Interviewer: The target is a DinB family protein from Actinomycetes: MTDPVTPEPDTKDWTHVLQHGCAECGFDPAHEVGATGRWIRSALPRWDAVLQRPDATTRPAPEVWSPTEYAAHVVDVFLLFRARLELMVADDAPADGARFDDWDQDATALARRYWERDPAEVAHELTVAGTALADAFDAVPEDRWDRVGLRSNGSVFTTATFAAYLRHDVEHHLWDVAG

The starting nanobody, numbered sequentially along its chain, is: EVQLLESGGGLVQAGDSLRLSCAASGRTLSLDAMGWFRQAPGKEREFVAAIILIGGSTYYADSVKGRFTISRDNAKNTVYLQMNSLKPEDTAIYYCAAAKFLDPGLRYDEDPYDYWGQGTQVTVSS

A model of the two together, with the target as the first chain:
Amino acid sequence: MTDPVTPEPDTKDWTHVLQHGCAECGFDPAHEVGATGRWIRSALPRWDAVLQRPDATTRPAPEVWSPTEYAAHVVDVFLLFRARLELMVADDAPADGARFDDWDQDATALARRYWERDPAEVAHELTVAGTALADAFDAVPEDRWDRVGLRSNGSVFTTATFAAYLRHDVEHHLWDVAG
Amino acid sequence: EVQLLESGGGLVQAGDSLRLSCAASGRTLSLDAMGWFRQAPGKEREFVAAIILIGGSTYYADSVKGRFTISRDNAKNTVYLQMNSLKPEDTAIYYCAAAKFLDPGLRYDEDPYDYWGQGTQVTVSS
């Protein structure tokens, strides 16, 4: 059995949504960043419902991920963003900003074989990873929302815009799987 | 299935350095994290260091911070533990471990680790 077709790489720099919003999913960057953890927790039941669908492992087209593949991606986003957040808000974070590499999400999807993932397993991982990230955002001290993160592709975040960027990624992929 | 094979252990004097290697084989692309644990005679196994394979974040036990460095070779399925300034209390069997999913709240615990190597002996003499 051959592996499925790899979707076209997403070459768009999604950081533009932090200034302009997203017309596709309706993301509005104007949100209270202190509520980020509460928002993440509210998204978890939505993903759980998606993953219980009978067609959760079915790609709607050969070049479009299944709901389970999108959910597996979001697990990895939660894990990665928690690690990046920790770097940004650490007591010993560099004064000019924490640095982290750009992430090749398409290479990760292939390497971790998202198309083989079990929806119940992914739902469990979403809950664990998402709750941990929500807790980490809850723990951000009030004076650390302006900490800087520097992605190797040139993108610059504050803790606040990083939280908004996370929220867009999760909302956009919920939009992708609702159709 | 994942198999882990440690190497690089041995007998050294206090103050010396050693580099441990852990070669992973099998379905290694499903792994979230790899790490090192150690067990001294008569003691419980304890966390030493871990690396999260996505993003490369590293974590260390307090007893080894500043002396040990965990790293990986992205082209190989191999994780290293560089152990500098070794002390007699570092004497232990060192185990490589790997997790398919490392619960962020349990990153210092052995419970999330699904795969374990056979261990390699490190002995540090006075």

Designer: Every structure here, and every gain, loss or neutral effect, is a computational estimate rather than a measurement.

Interviewer: What does G55→A do in the binder's CDR2?

Designer: The glycine has no assignable contacts, since the starting design lacks a reliable binding pose. With alanine, predicted affinity is higher, and this becomes the parent sequence. The methyl group grazes target L80 and A83, perhaps adding a little hydrophobic contact or steadying the loop.

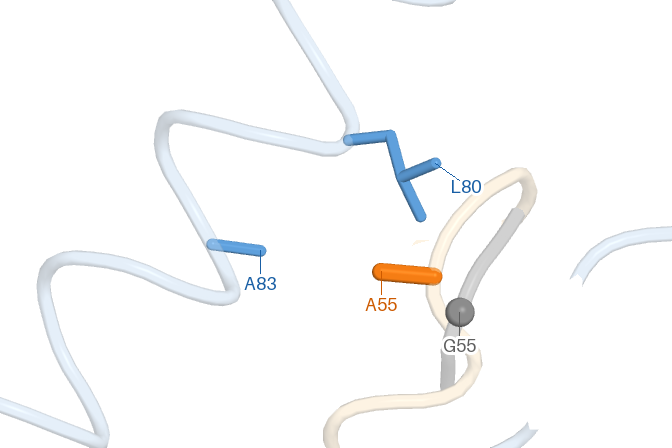
G55→A beside target L80 and A83, with the old side chain gray, the new one orange and target residues blue. In every panel, a dashed line is a polar contact in that particular model; the description keeps to bonds found in a majority of the models.

Interviewer: What about S57→T in CDR2 with F101→D in CDR3?

Designer: S57 brushes target A83, while F101 rests against target L79, V128 and A132. The variant is predicted to bind far worse, with no dependable pose. A charge on that hydrophobic patch is a plausible cause, though the threonine may contribute.

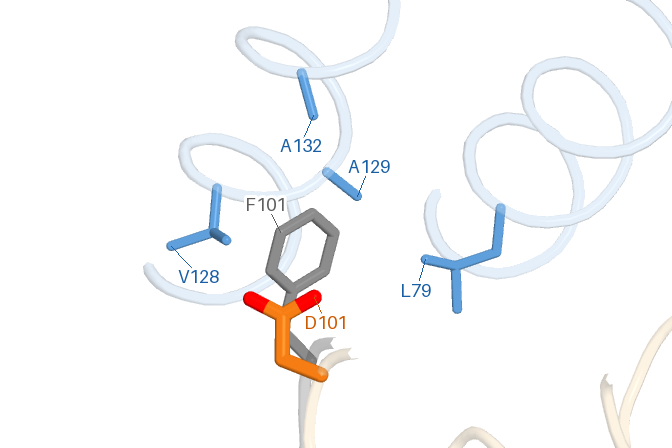
F101→D near target L79, V128 and A132.

Interviewer: And K100→L, in CDR3?

Designer: The lysine makes no consistent contact with the target. Replacing it is disfavored by the calculation, and the pose becomes uncertain. The contacts don't explain why.

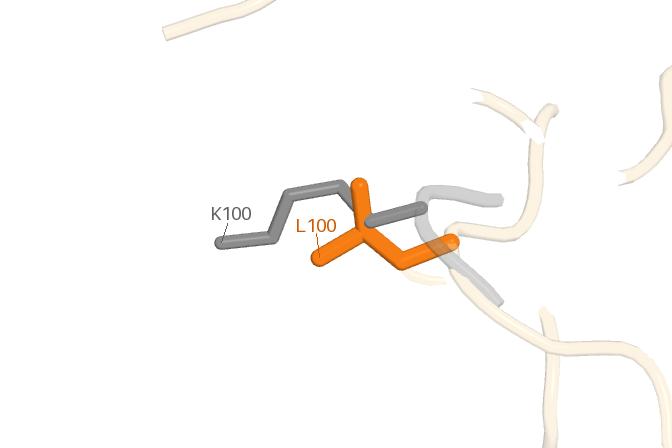
K100→L, with no target residue close enough to draw.

Interviewer: Suppose R27→K in CDR1 accompanies F101→W.

Designer: R27 forms a salt bridge with target E121, and F101 covers the hydrophobic patch. Predicted affinity is much lower, and no clear pose emerges. Tryptophan may be too bulky, or lysine a poor stand-in for arginine's broad charged group.

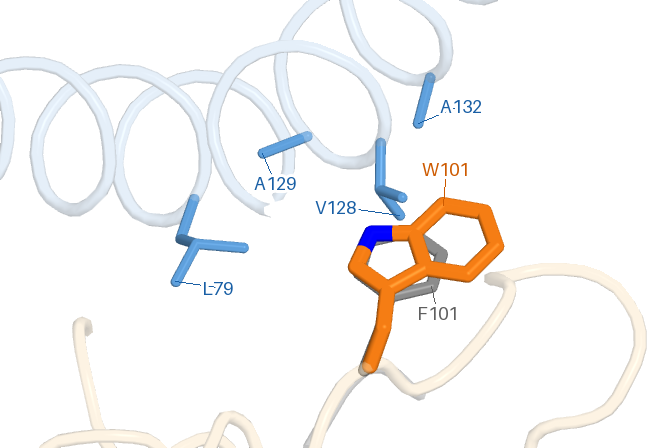
F101→W near target L79, V128 and A132, with the variant laid onto the parent's pose.

Interviewer: How do D32→V in CDR1 and I54→M in CDR2 fare?

Designer: D32 lies against target L79, and I54 nestles among target D76, L79, W103 and T108. The modelled interaction gets much weaker and loses its defined pose. Flexible methionine might fit less snugly than branched isoleucine, but the effects can't be separated.

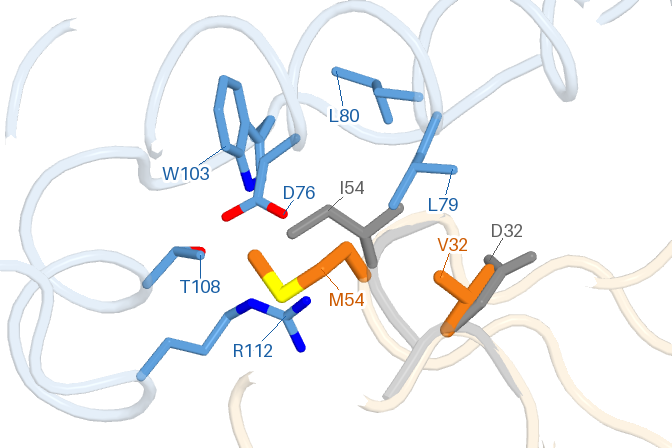
I54→M and D32→V near target D76, L79, W103 and T108, with the variant laid onto the parent's pose.

Interviewer: What happens with A55→L and F101→V?

Designer: A55 lightly touches target L80 and A83, and F101 spans target L79, V128 and A132. The pair is predicted to be very damaging, leaving no credible pose. Leucine could crowd the space at 55, while valine could fall short of the patch.

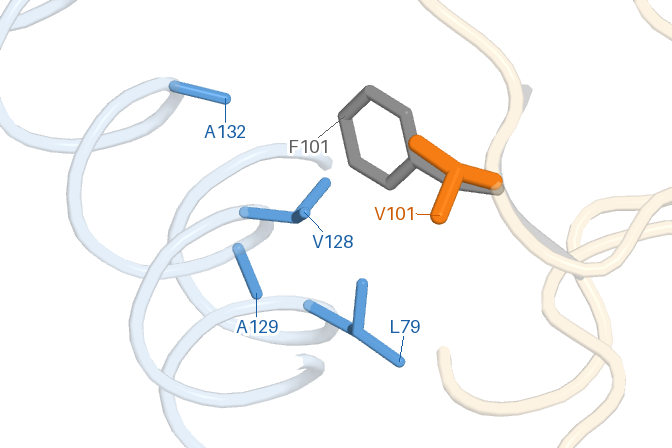
F101→V near target L79, V128 and A132, with the variant laid onto the parent's pose.

Interviewer: Take S57→D with R107→L in CDR3.

Designer: S57 only skims target A83, whereas R107 makes a salt bridge with target E86. This variant is predicted to bind worse and has no settled placement. Leucine cannot keep that bridge, and the added aspartate may be unwelcome near acidic target residues.

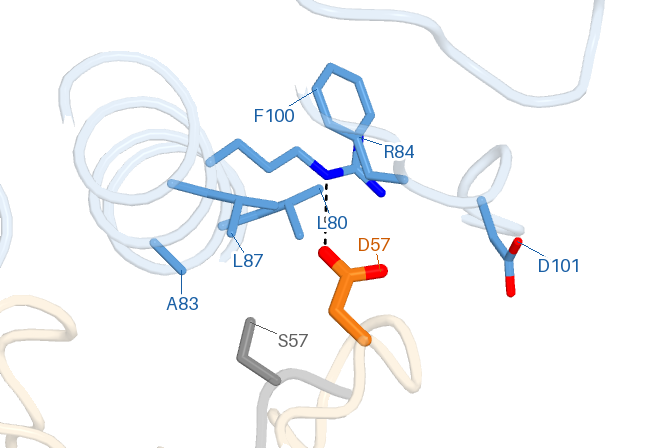
S57→D near target L80, A83, R84 and D101.

Interviewer: And F101→E with P104→N, both in CDR3?

Designer: F101 sits on the hydrophobic patch, and P104 leans on target R82. The calculation strongly disfavors the combination and finds no reliable pose. Glutamate probably suits a nonpolar surface poorly, and losing proline may loosen the loop.

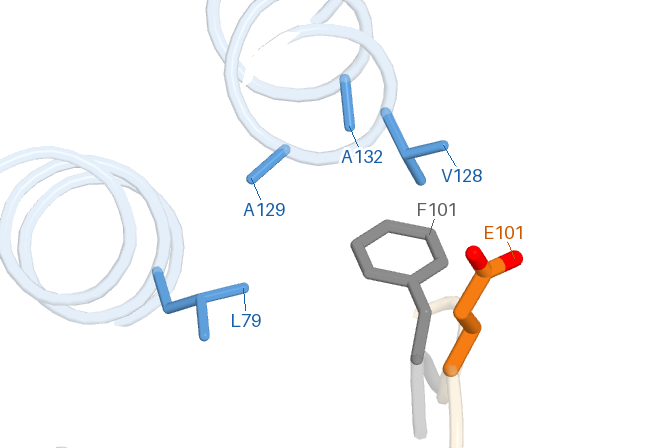
F101→E near target L79, V128 and A132.

Interviewer: What if A55→G is paired with F101→Y?

Designer: That removes the methyl beside target L80 and A83 and adds a hydroxyl to the ring on target L79, V128 and A132. Predicted affinity is far lower, with the pose unresolved. Glycine already fares worse in the starting design, so tyrosine can't take all the blame.

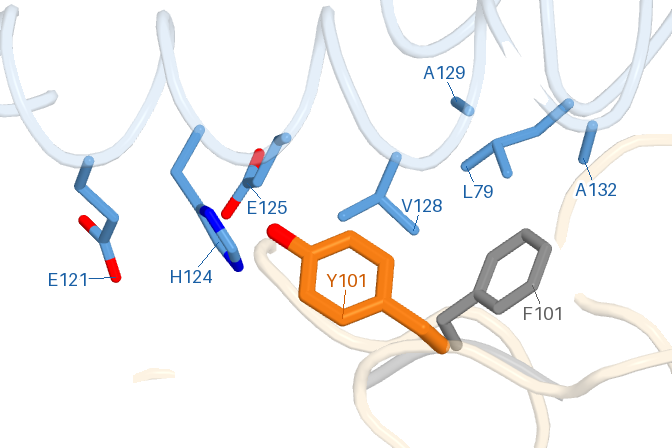
F101→Y near target L79, E125, V128 and A132, with the variant laid onto the parent's pose.

Interviewer: How about Y59→W in CDR2?

Designer: Y59 hydrogen-bonds to target E86. The substitution is predicted to be tolerated, with little change, and the parent sequence stays. Tryptophan makes no lasting target contact, suggesting that this hydrogen bond contributes little.

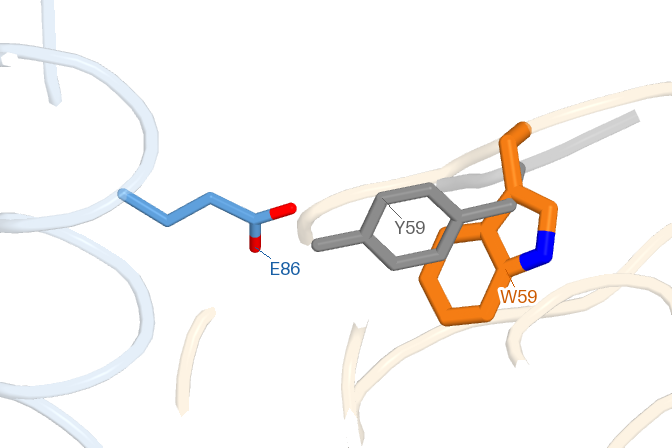
Y59→W beside target E86.

Interviewer: What comes of R27→K with F101→V?

Designer: R27 pairs with target E121, and F101 contacts target L79, V128 and A132. The modelled interaction gets weaker, without a trustworthy pose. The drop is smaller than for R27→K with F101→W, hinting that excess bulk at 101 costs more here than a small side chain does.

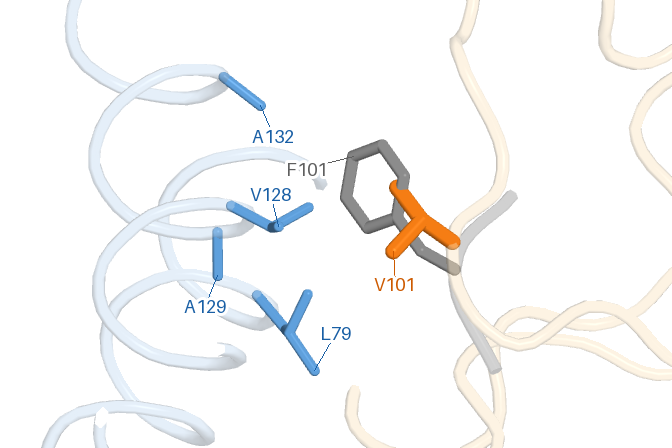
F101→V near target L79, V128, A129 and A132.

Interviewer: And K100→L together with F101→L?

Designer: K100 has no stable partner, while F101 occupies the hydrophobic patch. Together the substitutions are predicted to be advantageous, and both enter the parent sequence. L100 grazes target L79, and L101 keeps contact with target V128 and A132. In CDR1, the T28 backbone gains a hydrogen bond to target R117 and S30 gains one to target D76, while L29 lets go of target R112 and R113. Since K100→L alone is disfavored, its effect seems to depend on its neighbor, possibly through how the loops settle.

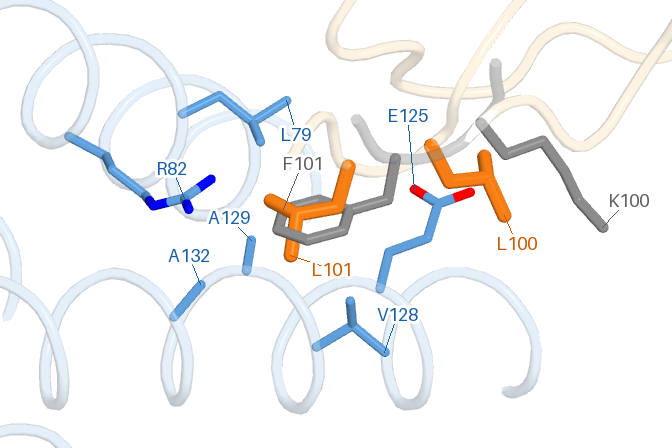
K100→L and F101→L near target L79, V128 and A132.

Interviewer: What do S30→P and L31→A do in CDR1?

Designer: S30 hydrogen-bonds to target D76, R117 and E125, and the L31 backbone to target R112. Predicted affinity is lower. P30 merely brushes target E125, and A31 target R112. Binder D103 gains a salt bridge with target R82, but T28 loses its bond to target R117. The lost hydrogen bonds probably outweigh the gain.

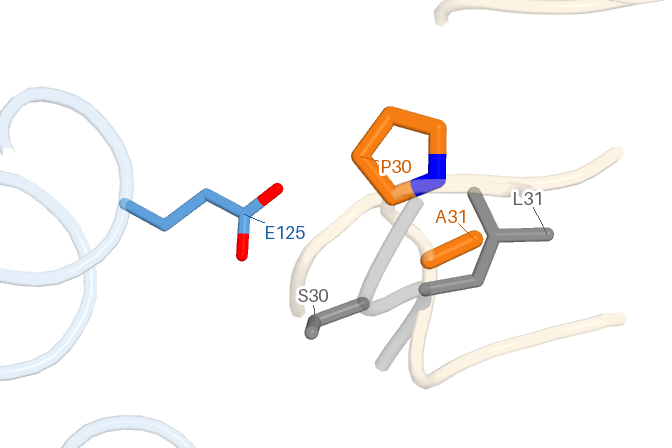
S30→P and L31→A with target E125, the old binder laid onto the new pose.

Interviewer: And S30→L alone?

Designer: It replaces the hydroxyl that bonds to target D76, R117 and E125. The variant is predicted to bind much worse. Leucine lies against target E125 and V128, and the pose shifts. Binder L29 picks up target R112 and R117, but T28, L31 and D32 lose contacts with target R117, R112 and L79, respectively. A bulky nonpolar group seems ill suited to this charged spot.

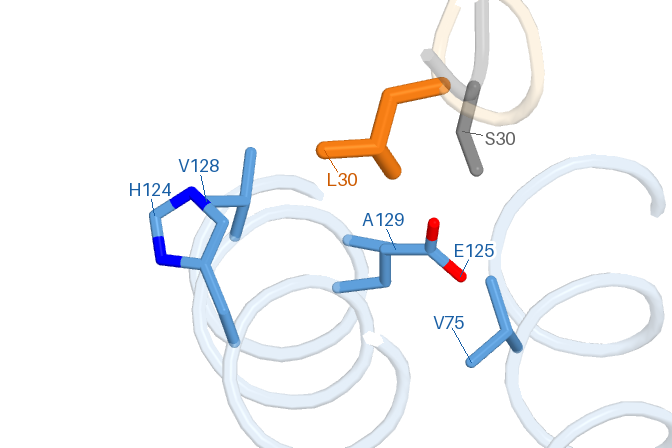
S30→L near target H124, E125 and V128, with the old binder laid onto the new pose.

Interviewer: What about T28→W with D32→Y, also in CDR1?

Designer: T28 rests on target R112 and R113, hydrogen-bonds to the former's backbone, and reaches target R117 through its own backbone. D32 touches target L79. The substitutions are strongly disfavored by the calculation. The binder moves, with W28 landing on target D104 and Y32 finding no regular partner. The bridge from R27 to target E121 disappears, as do the bonds from S30 to target D76 and L31 to target R112. The rings together may be too large for the original arrangement.

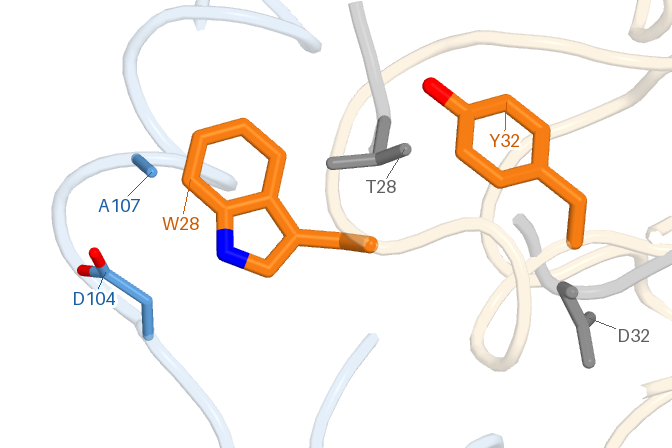
T28→W and D32→Y with target D104 and A107, the old binder laid onto the new pose.

Interviewer: How does S30→K fare?

Designer: The serine bonds to acidic D76 and E125 and basic R117 on the target. With lysine, the modelled interaction gets weaker. It lies along target E125 but brings its positive charge near target R117, which likely repels it. T28 also loses its bond to that arginine, and binder R107 its bridge to target E86.

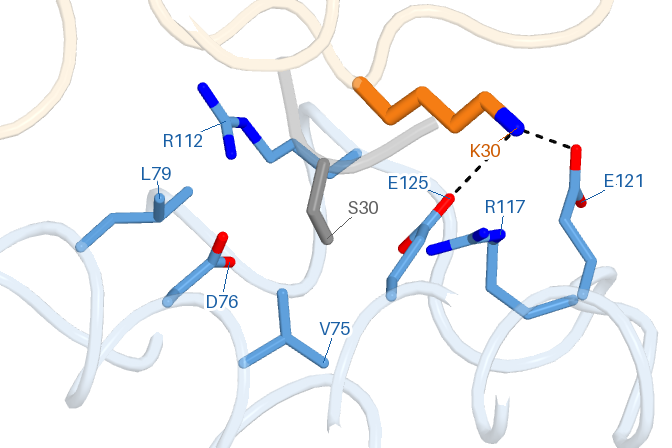
S30→K among target D76, R112, R117 and E125.

Interviewer: And the opposite charge, S30→D?

Designer: Again the serine's bonds to target D76, R117 and E125 are at stake. Aspartate is predicted to be highly damaging, and no convincing pose remains. The target's carboxylates probably repel it. All the replacements tried at 30 fit a preference for a small, neutral hydrogen-bonding group.

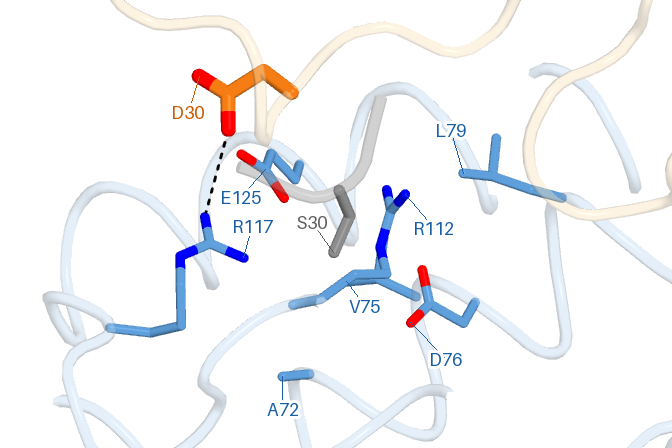
S30→D among target D76, R112, R117 and E125.

Interviewer: What happens with T28→N and L101→F?

Designer: T28 contacts target R112, R113 and R117, and L101 sits on target V128 and A132. Predicted affinity is higher, so both substitutions are kept. N28 hydrogen-bonds to target E125, and F101 reaches target L79 and R82 as well as V128 and A132. S30 loses its bond to target D76, and binder P104 its contact with target E86. This variant differs from the disfavored K100→L variant only by T28→N, so asparagine helps in that background, plausibly through its new hydrogen bond.

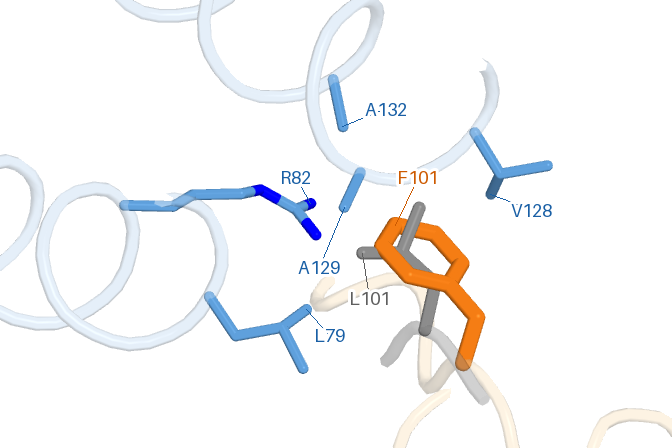
L101→F near target L79, R82, V128 and A132.

Interviewer: Which design is best overall?

Designer: That one, which carries T28→N, G55→A and K100→L relative to the start. It is predicted to bind far better than the starting design, with moderate confidence in the interface. Its sequence is: EVQLLESGGGLVQAGDSLRLSCAASGRNLSLDAMGWFRQAPGKEREFVAAIILIAGSTYYADSVKGRFTISRDNAKNTVYLQMNSLKPEDTAIYYCAAALFLDPGLRYDEDPYDYWGQGTQVTVSS

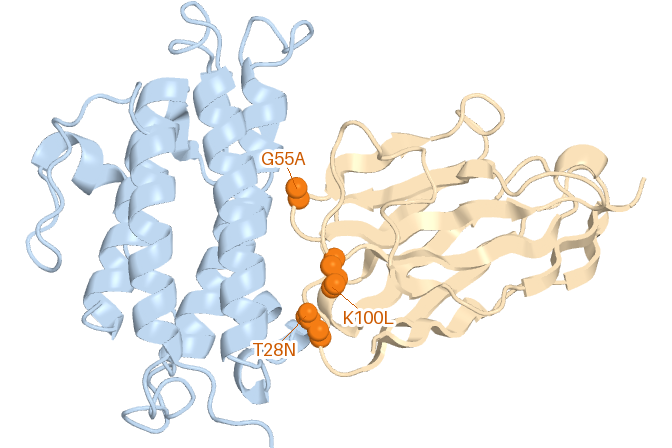
The final complex, with the target pale blue, the binder pale orange and side chains that differ from the start as orange spheres.

Interviewer: What does this target want from a binder?

Designer: The predictions favor hydrophobic contact bordered by well-matched polar groups. Binder 101 should cover target L79, V128 and A132 with phenylalanine, or the latter two with leucine when 100 is also leucine. Binder I54 fits among target D76, L79, L80, W103 and T108, with alanine favored over glycine at 55. Binder D32 rests on target L79, and P104 on target R82.

On the polar side, the favored design has binder R27 and R107 bridging to target E121 and E86, N28 bonding to target E125, and a small, neutral S30 bonding to target R117. The binder's L31 backbone bonds to target R112, and its framework N77 to the backbone of target A111. Binder Y59 appears less important.

The calculations argue against charge or bulk at 30. They also disfavor variants with acidic residues, valine or larger rings at 101, or with large aromatics at 28 and 32, although that evidence comes from paired substitutions. Leucine at 100 is favored only in combination, with leucine at 101 or asparagine at 28.